The binder covers a stretch of beta sheet on an SRPBCC domain-containing protein from Methylophaga, a surface where acidic side chains lie among aromatic, aliphatic and other polar ones.

The target sequence: MERIMAERELEELEIIRRISASPEAVYKAWTEPELMKQWLAPDPNIVIYVENDPNPGGLLHIEMKSPDGTQHFIDGKYQKLTPHSFIAKSWKYSGPVDIIQDIETLLEINFTAVDPGCTDLKLTQSRLKTKEACDAYEADWPSCLDKLQNIFLH

The starting design, a minibinder of 65 residues: SRFSSEEEYQRAVEEYRAIARRYYEETGDPEEALRRLLASGPSDPDSQQAIRRAFFAVLRELRAQ

In silico complex, binder last:
């Protein structure tokens, strides 16, 4: 009974991508502001500003802008990091997209070496609260992850 | 836009920095300090950006000390 209620309130998603780069390089793309600015907004939005303190208790802030100038904010707090291997952080949206507004989600990223130059990235996002928020984030992540992969395809 | 110039924006950021420092000193917790700062200021997107920029500037200063 209690578990059924919790599952409804804590919808979650999982996305897996193989990236042609080492776990260290992919981890840097998740933690270094200059790299994060290249990929961490879903099309057609762009990242215009990043603050990132990738340590337990450290804060994350991302500002995104739509082509029409509309602003979007992501704020988060790091909970656990294992260099080149794992990140857990909160992830909360503020802006005009009501279905994801102010929901404090948990984002977990696993970086697993397939070989020295190739990583399986597993992205799990939980505490999404509603099916609609889950569907919205699941629709947003693919264009971000496509850009992440493209960083390494030169 | 709430701000009519870059100078007006930067002046707002500077004012928010003083408040941000006080909230961080009172709470000892950057997440809670940011939450209070955002709640205490205007809710329009330009102000919310200015508040965040001010807050993170203060955090950078404090980490450098």
């Amino acid at each position: 009974m209690e578990r059924i209620m919790a599952e409804r309130e804590l919808e979650e998603l999982e996305i897996i991508r193989r990236i042609s780069a080492s776990p260290e390089a992919v981890y840097k793309a998740w933690t270094e502001p200059e790299l994060m600015k290249q990929w961490l907004a879903p099309d057609p939005n762009i990242v215009i500003y990043v603050e990132n303190d990738p340590n337990p208790g450290g804060l994350l802030h991302i500002e995104m802008k739509s082509p029409d100038g509309t602003q979007h904010f992501i704020d988060g707090k790091y909970q656990k990091l294992t260099p080149h291997s794992f990140i857990a952080k909160s992830w909360k949206y503020s802006g005009p997209v009501d279905i994801i507004q102010d929901i404090e989600t948990l984002l977990e990223i696993n970086f697993t070496a397939v070989d020295p130059g190739c990583t399986d990235l597993k992205l799990t996002q939980s505490r999404l609260k509603t099916k609609e928020a889950c569907d919205a984030y699941e629709a947003d992540w693919p264009s971000c992850l496509d850009k992440l992969q493209n960083i390494f395809l030169h | 836009s709430r701000f009519s110039s870059e100078e007006e924006y930067q002046r707002a950021v500077e004012e928010y920095r003083a408040i941000a420092r006080r909230y961080y000193e009172e709470t000892g917790d950057p997440e809670e300090a940011l939450r209070r700062l955002l709640a205490s200021g205007p809710s329009d997107p330009d102000s919310q950006q200015a508040i965040r920029r001010a807050f993170f500037a203060v955090l950078r200063e404090l980490r450098a000390q």

All structures and binding effects described here are computed predictions, with nothing measured. Substitutions are always in the binder.

Problem: Would you expect Y to F at position 9 to help the binder engage the target? This helix 1 tyrosine makes no lasting contact with it.

Solution: No, predicted engagement is about the same. Phenylalanine also stays off the target, so the hydroxyl probably matters little. We keep the starting design.

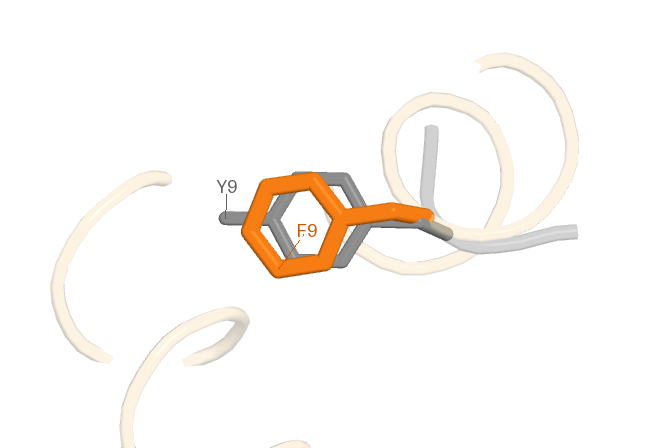
Y to F at position 9, with the old side chain gray and the new orange; target residues, blue in other close-ups, are too distant to appear. Only one of the repeated predictions is pictured each time, with dashes for its possible hydrogen bonds; the text counts only contacts that most of the models share.

Problem: Is there any binding benefit from Q to R at position 49? This helix 3 glutamine hydrogen-bonds to target E63 and Q71 and rests against E63 and F73.

Solution: None; it is a large predicted liability. Arginine touches only target E63, and the binder's P45 and D46 let go of Q71. The longer side chain seems to disrupt a closely fitted polar network.

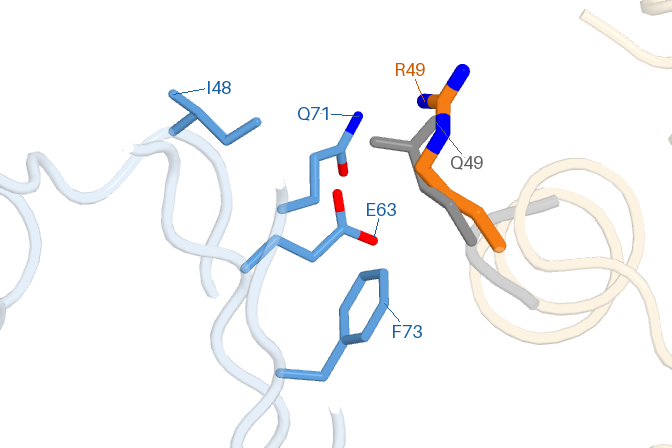
Q to R at position 49, with target I48, E63, Q71 and F73.

Problem: Does L to K at position 34 strengthen, weaken or preserve binding? This helix 2 leucine only grazes target L59 and D75.

Solution: It preserves binding, by this prediction. Lysine forms a salt bridge with target D75, but the binder's P45 and D46 lose target Q71, perhaps cancelling the gain. The substitution is not kept.

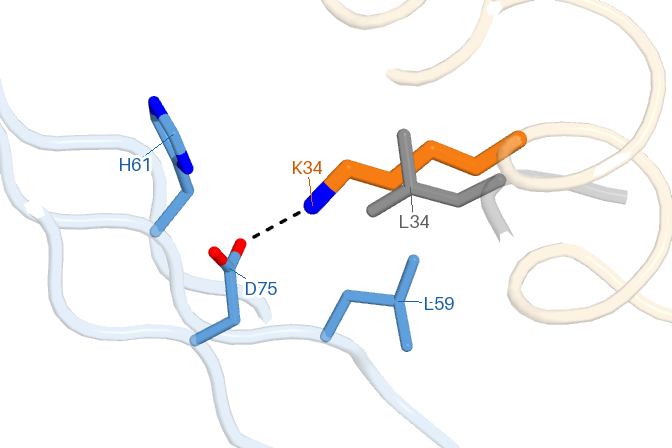
L to K at position 34, with target L59, H61 and D75.

Problem: Is P to N at position 45, with Q to K at position 49, an improvement? The helix 3 proline leans on target Q71, while the glutamine engages E63, Q71 and F73.

Solution: No, it is a large predicted step backward. Asparagine has no stable contact. Lysine pairs with target E63 and bonds to Q71 but loses F73. A salt bridge may not replace glutamine's fit, though either substitution could be responsible.

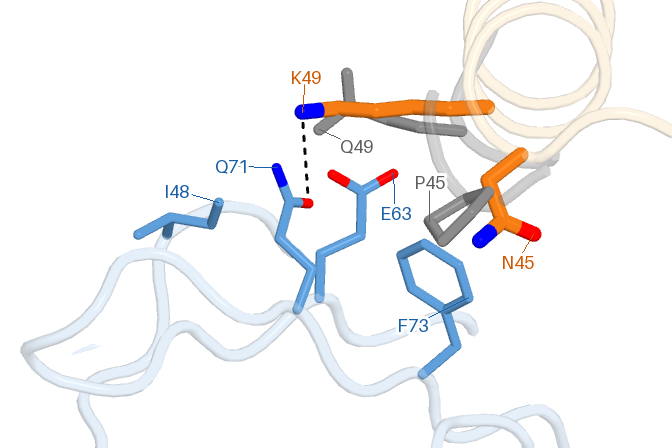
P to N at position 45 and Q to K at position 49, with target I48, E63, Q71 and F73.

Problem: Which way does affinity shift with R to A at position 52 and L to F at position 59, both in helix 3? The arginine lies against target H61 and F73 and forms a salt bridge with D75; the leucine brushes the target's own L59.

Solution: Downward; predicted affinity drops. Alanine reaches only target H61, and phenylalanine finds no steady partner. Losing arginine's reach and charge is a plausible cause, but the pair is not separated.

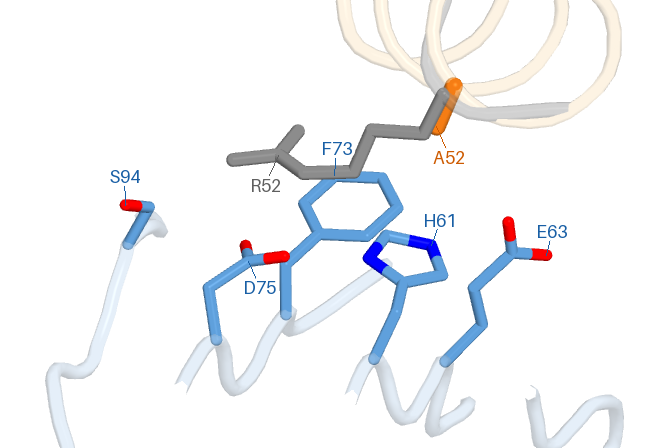
R to A at position 52, with target H61, E63, F73, D75 and S94.

Problem: Does F to R at position 55 give better affinity? This helix 3 phenylalanine makes only glancing contact with target L59.

Solution: No, predicted affinity is much poorer. Arginine just reaches target D75, and the binder shifts, its E31 trading target K77 for K92. The ring may help seat the binder despite its light contact.

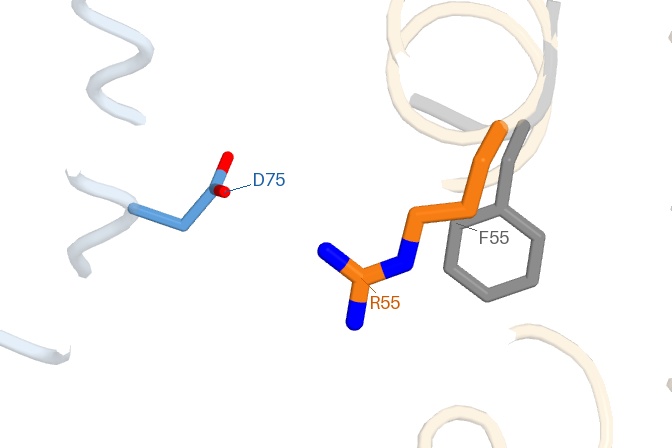
F to R at position 55 near target D75, with the old binder laid onto the new pose.

Problem: Would you expect F to D at position 55, replacing that same ring near target L59, to help engagement?

Solution: No, it is predicted to hinder it. Aspartate holds no target residue, and the binder again shifts and loses target K77. Since both charges do harm, the position probably needs hydrophobic bulk.

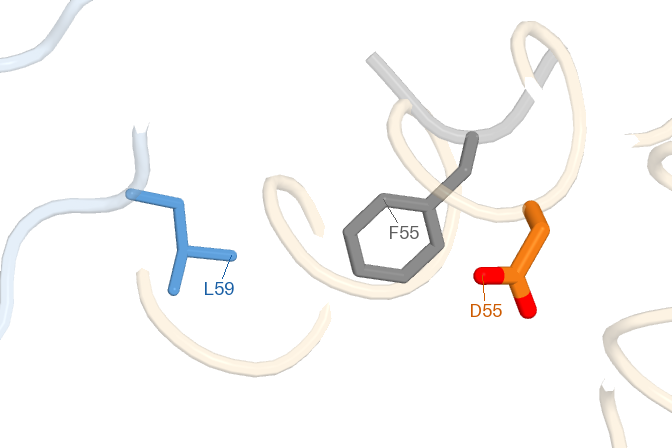
F to D at position 55, with target L59.

Problem: Is there any benefit from R to V at position 52 with R to Q at position 63? The first arginine spans target H61, F73 and D75; the second, late in helix 3, forms a salt bridge with target D53.

Solution: None; the pair is a large predicted liability. Valine retains only target H61, while glutamine hydrogen-bonds to D53. Removing both positive charges from an acidic interface is a likely cost, though we cannot apportion it.

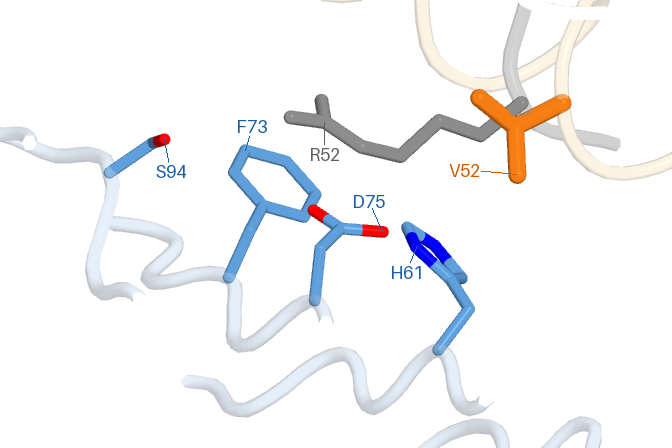
R to V at position 52, with target H61, F73, D75 and S94.

Problem: Do L to M at position 34 and R to L at position 63 strengthen, weaken or preserve binding? The original leucine skims target L59 and D75, and the arginine pairs with D53.

Solution: They weaken it greatly, by this prediction. No reliable binding arrangement emerges, so there are no new contacts to read. Leucine cannot complement the charge of target D53, which may contribute, but methionine could share the blame.

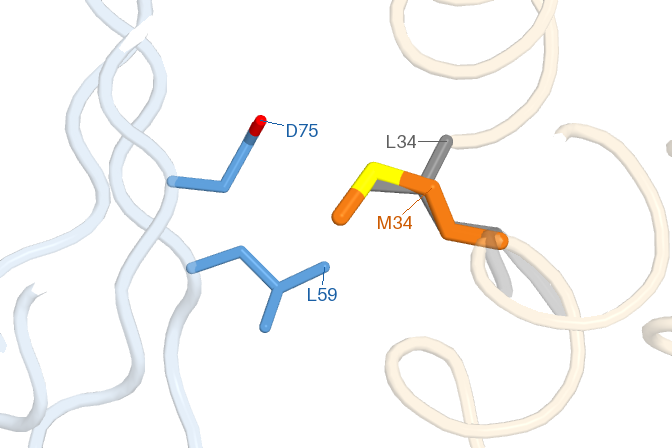
L to M at position 34, with target L59 and D75.

Problem: Is R to K at position 63 an improvement over the best design so far, still the starting one? At stake is the arginine's salt bridge with target D53.

Solution: Yes, a predicted improvement, and we carry it forward. Lysine keeps the positive charge but only lightly touches target D53 in this model, so the contacts do not explain the gain.

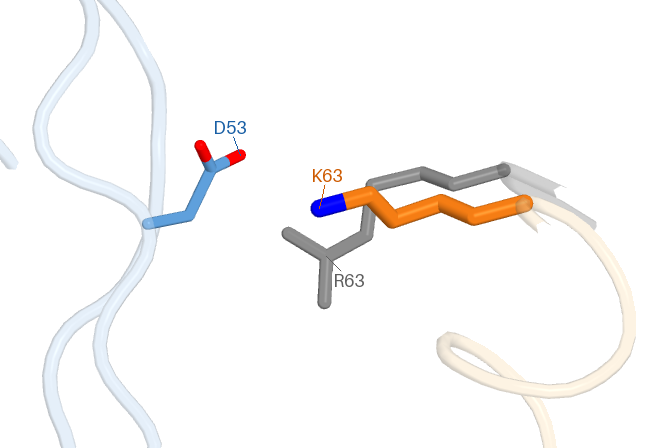
R to K at position 63, with target D53.

Problem: Which way does affinity move with R to D at position 53 and K to R at position 63? The helix 3 arginine rests on target Y49 and forms a salt bridge with E63; the lysine grazes D53.

Solution: Sharply downward, in the prediction, and the binder cannot be placed with confidence. This variant differs from the start only at position 53, which implicates aspartate in the lost pose. It is probably repelled by target E63.

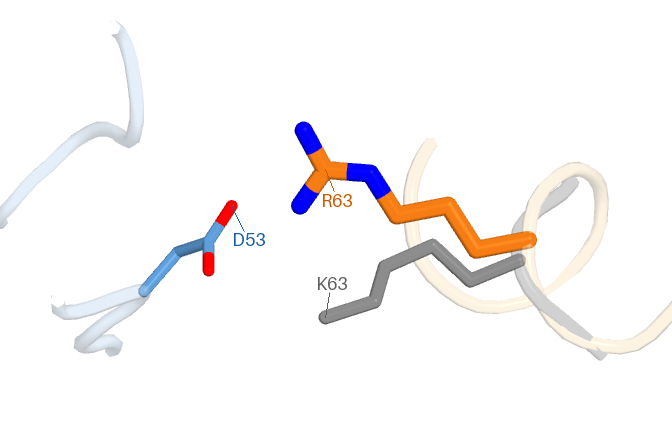
K to R at position 63 near target D53, with the variant laid onto the earlier design's pose.

Problem: Do A to V at position 18 and P to G at position 30 give better affinity? The helix 1 alanine has no regular target partner, while the helix 2 proline sits against target L59.

Solution: Yes, predicted affinity is better, and both are kept. Valine stays off the target, glycine scarcely meets target L59, and the binder's R60 gains packing against target E51. The helices may settle differently, but neither substitution can take sole credit.

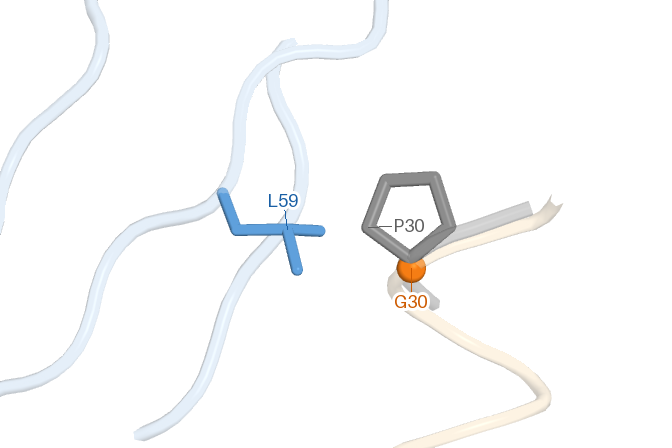
P to G at position 30, with target L59.

Problem: Would you expect P to A at position 45 to help engagement? The proline rests against target Q71.

Solution: No, modelled engagement seems unaffected. Alanine makes the same contact, suggesting that it does not require proline's ring. Proline stays.

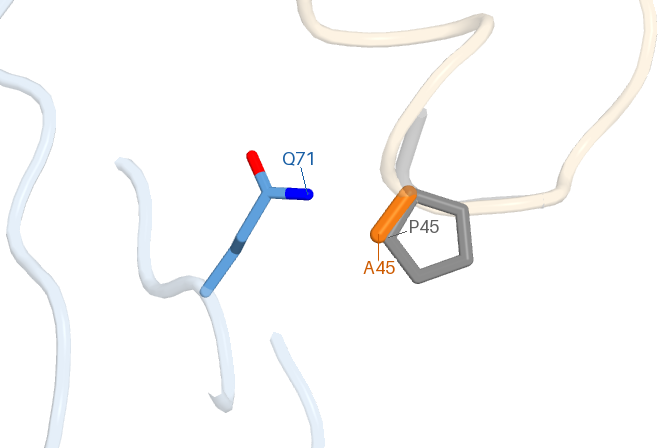
P to A at position 45, with target Q71.

Problem: Is there any benefit from G to P at position 30 with R to N at position 53? The glycine brushes target L59, and the arginine lies against Y49 while pairing with E63.

Solution: None; this is a large predicted liability, with no dependable pose. Earlier designs dock with proline, so suspicion falls on the short, neutral asparagine, although proline has not been tried separately alongside the binder's V18.

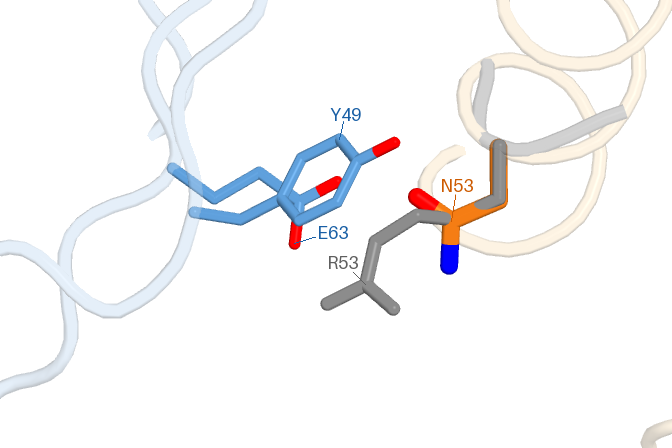
R to N at position 53 near target Y49 and E63, with the variant laid onto the earlier design's pose.

Problem: Do R to Q at position 52 and R to K at position 60 strengthen, weaken or preserve binding? The first arginine engages target H61, F73 and D75. The second, also in helix 3, hydrogen-bonds to target Y49 and forms a salt bridge with E51.

Solution: They weaken it greatly, by this prediction, leaving the binder's placement uncertain. Glutamine gives up a charge, and lysine may not serve both of arginine's partners. Either loss could matter.

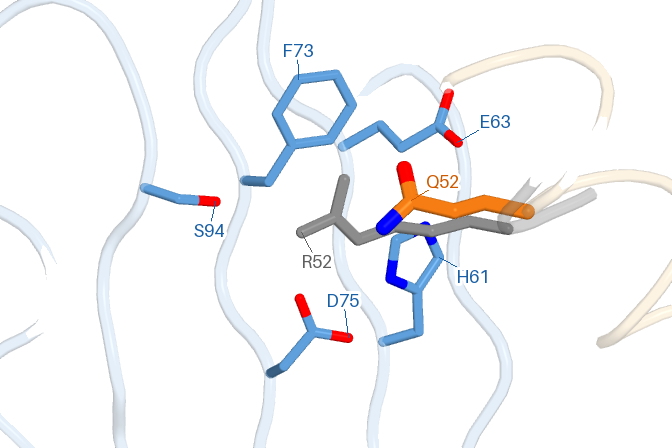
R to Q at position 52, with target H61, E63, F73, D75 and S94.

Problem: Is S to E at position 4 an improvement over the best design so far? This loop serine has no persistent target contact.

Solution: No, it is predicted to be on par, and serine stays. Glutamate also lies outside the interface, which probably explains the tolerance, although the binder's R60 loses its packing against target E51.

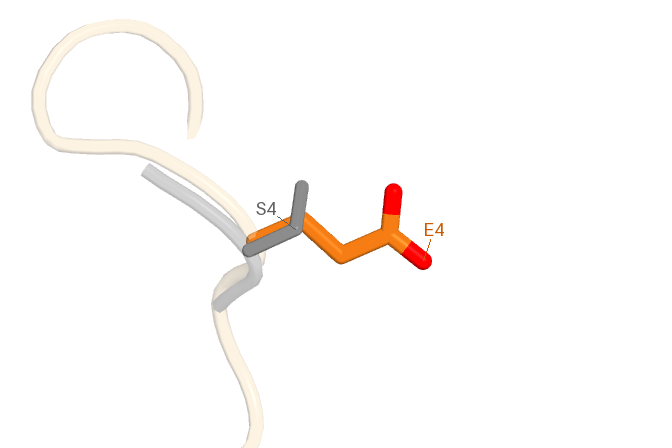
S to E at position 4, with no target residue near enough to draw.

Problem: Which way does affinity shift with F to Y at position 3 and I to M at position 51? Neither the loop phenylalanine nor the helix 3 isoleucine steadily touches the target.

Solution: Upward; predicted affinity rises, and both are carried forward. Neither new residue engages the target, so contacts offer no explanation. Better packing within the binder, from either substitution, is one possibility.

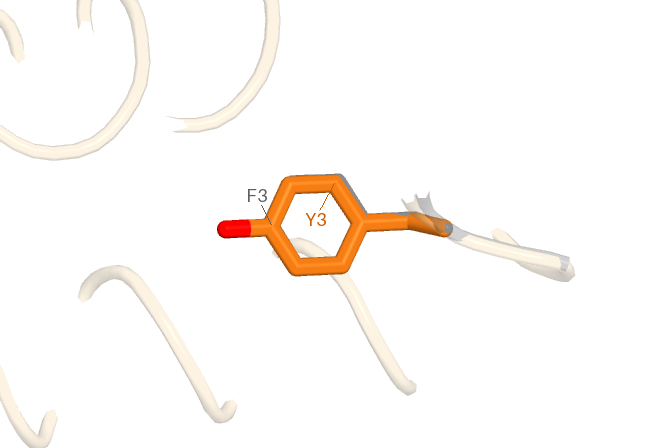
F to Y at position 3, with no target residue near enough to draw.

Problem: Do P to S at position 45 and Q to R at position 49 give better affinity? The proline touches target Q71, and the glutamine bonds to E63 and Q71 while lying against F73.

Solution: No, predicted affinity is poorer. Serine hydrogen-bonds to target Q71, and arginine meets F73 and forms a salt bridge with E63, but lacks glutamine's bond to Q71. Although serine's effect is not isolated, this fits the idea that glutamine serves the whole cluster better than either longer, charged replacement.

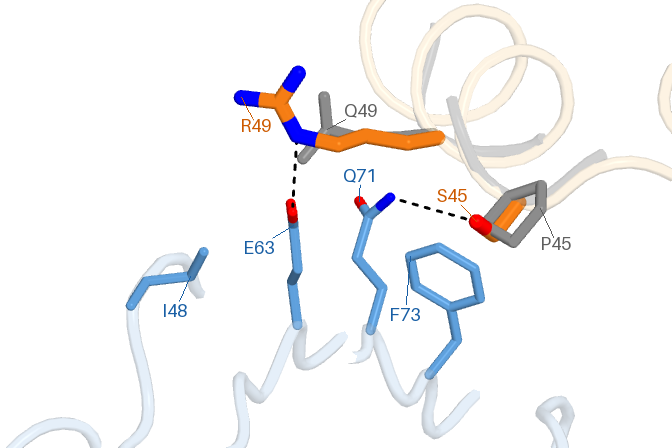
P to S at position 45 and Q to R at position 49, with target I48, E63, Q71 and F73.

The best design overall carries F to Y at position 3, A to V at position 18, P to G at position 30, I to M at position 51 and R to K at position 63. It is predicted to bind far better than the start, with a confidently modelled interface.

The final sequence: SRYSSEEEYQRAVEEYRVIARRYYEETGDGEEALRRLLASGPSDPDSQQAMRRAFFAVLRELKAQ

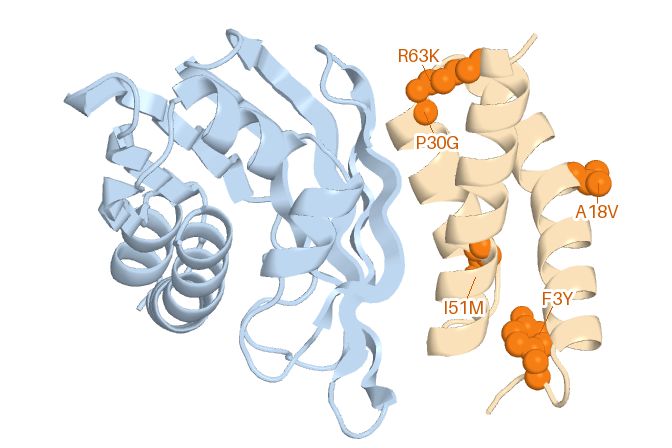
The final complex, with the target pale blue, the binder pale orange and side chains that differ from the start as orange spheres.

What, then, does this target want? The predictions favor a helix that lays positive side chains along the acidic sheet. In the final model, binder R52 pairs with target D75, R53 with target E63, R60 with target E51 and K63 with target D53. The arginines also meet the target's Y49, H61 or F73, so their shape probably matters along with their charge, whereas lysine is preferred at position 63. From helix 2, binder E31 pairs with target K77.

The predictions also favor neutral glutamine at position 49, with binder P45 and D46 helping to hold target Q71. Binder F55 and F56 supply a hydrophobic patch over target L59, although position 56 is never varied. Substitutions outside the main contacts are worth exploring, since some accompany predicted gains. What the predictions advise against is a charge at position 55, a long basic residue at 49, an acid at 53 and, on the evidence of paired substitutions, giving up the positive charge at 52, 53 or 63.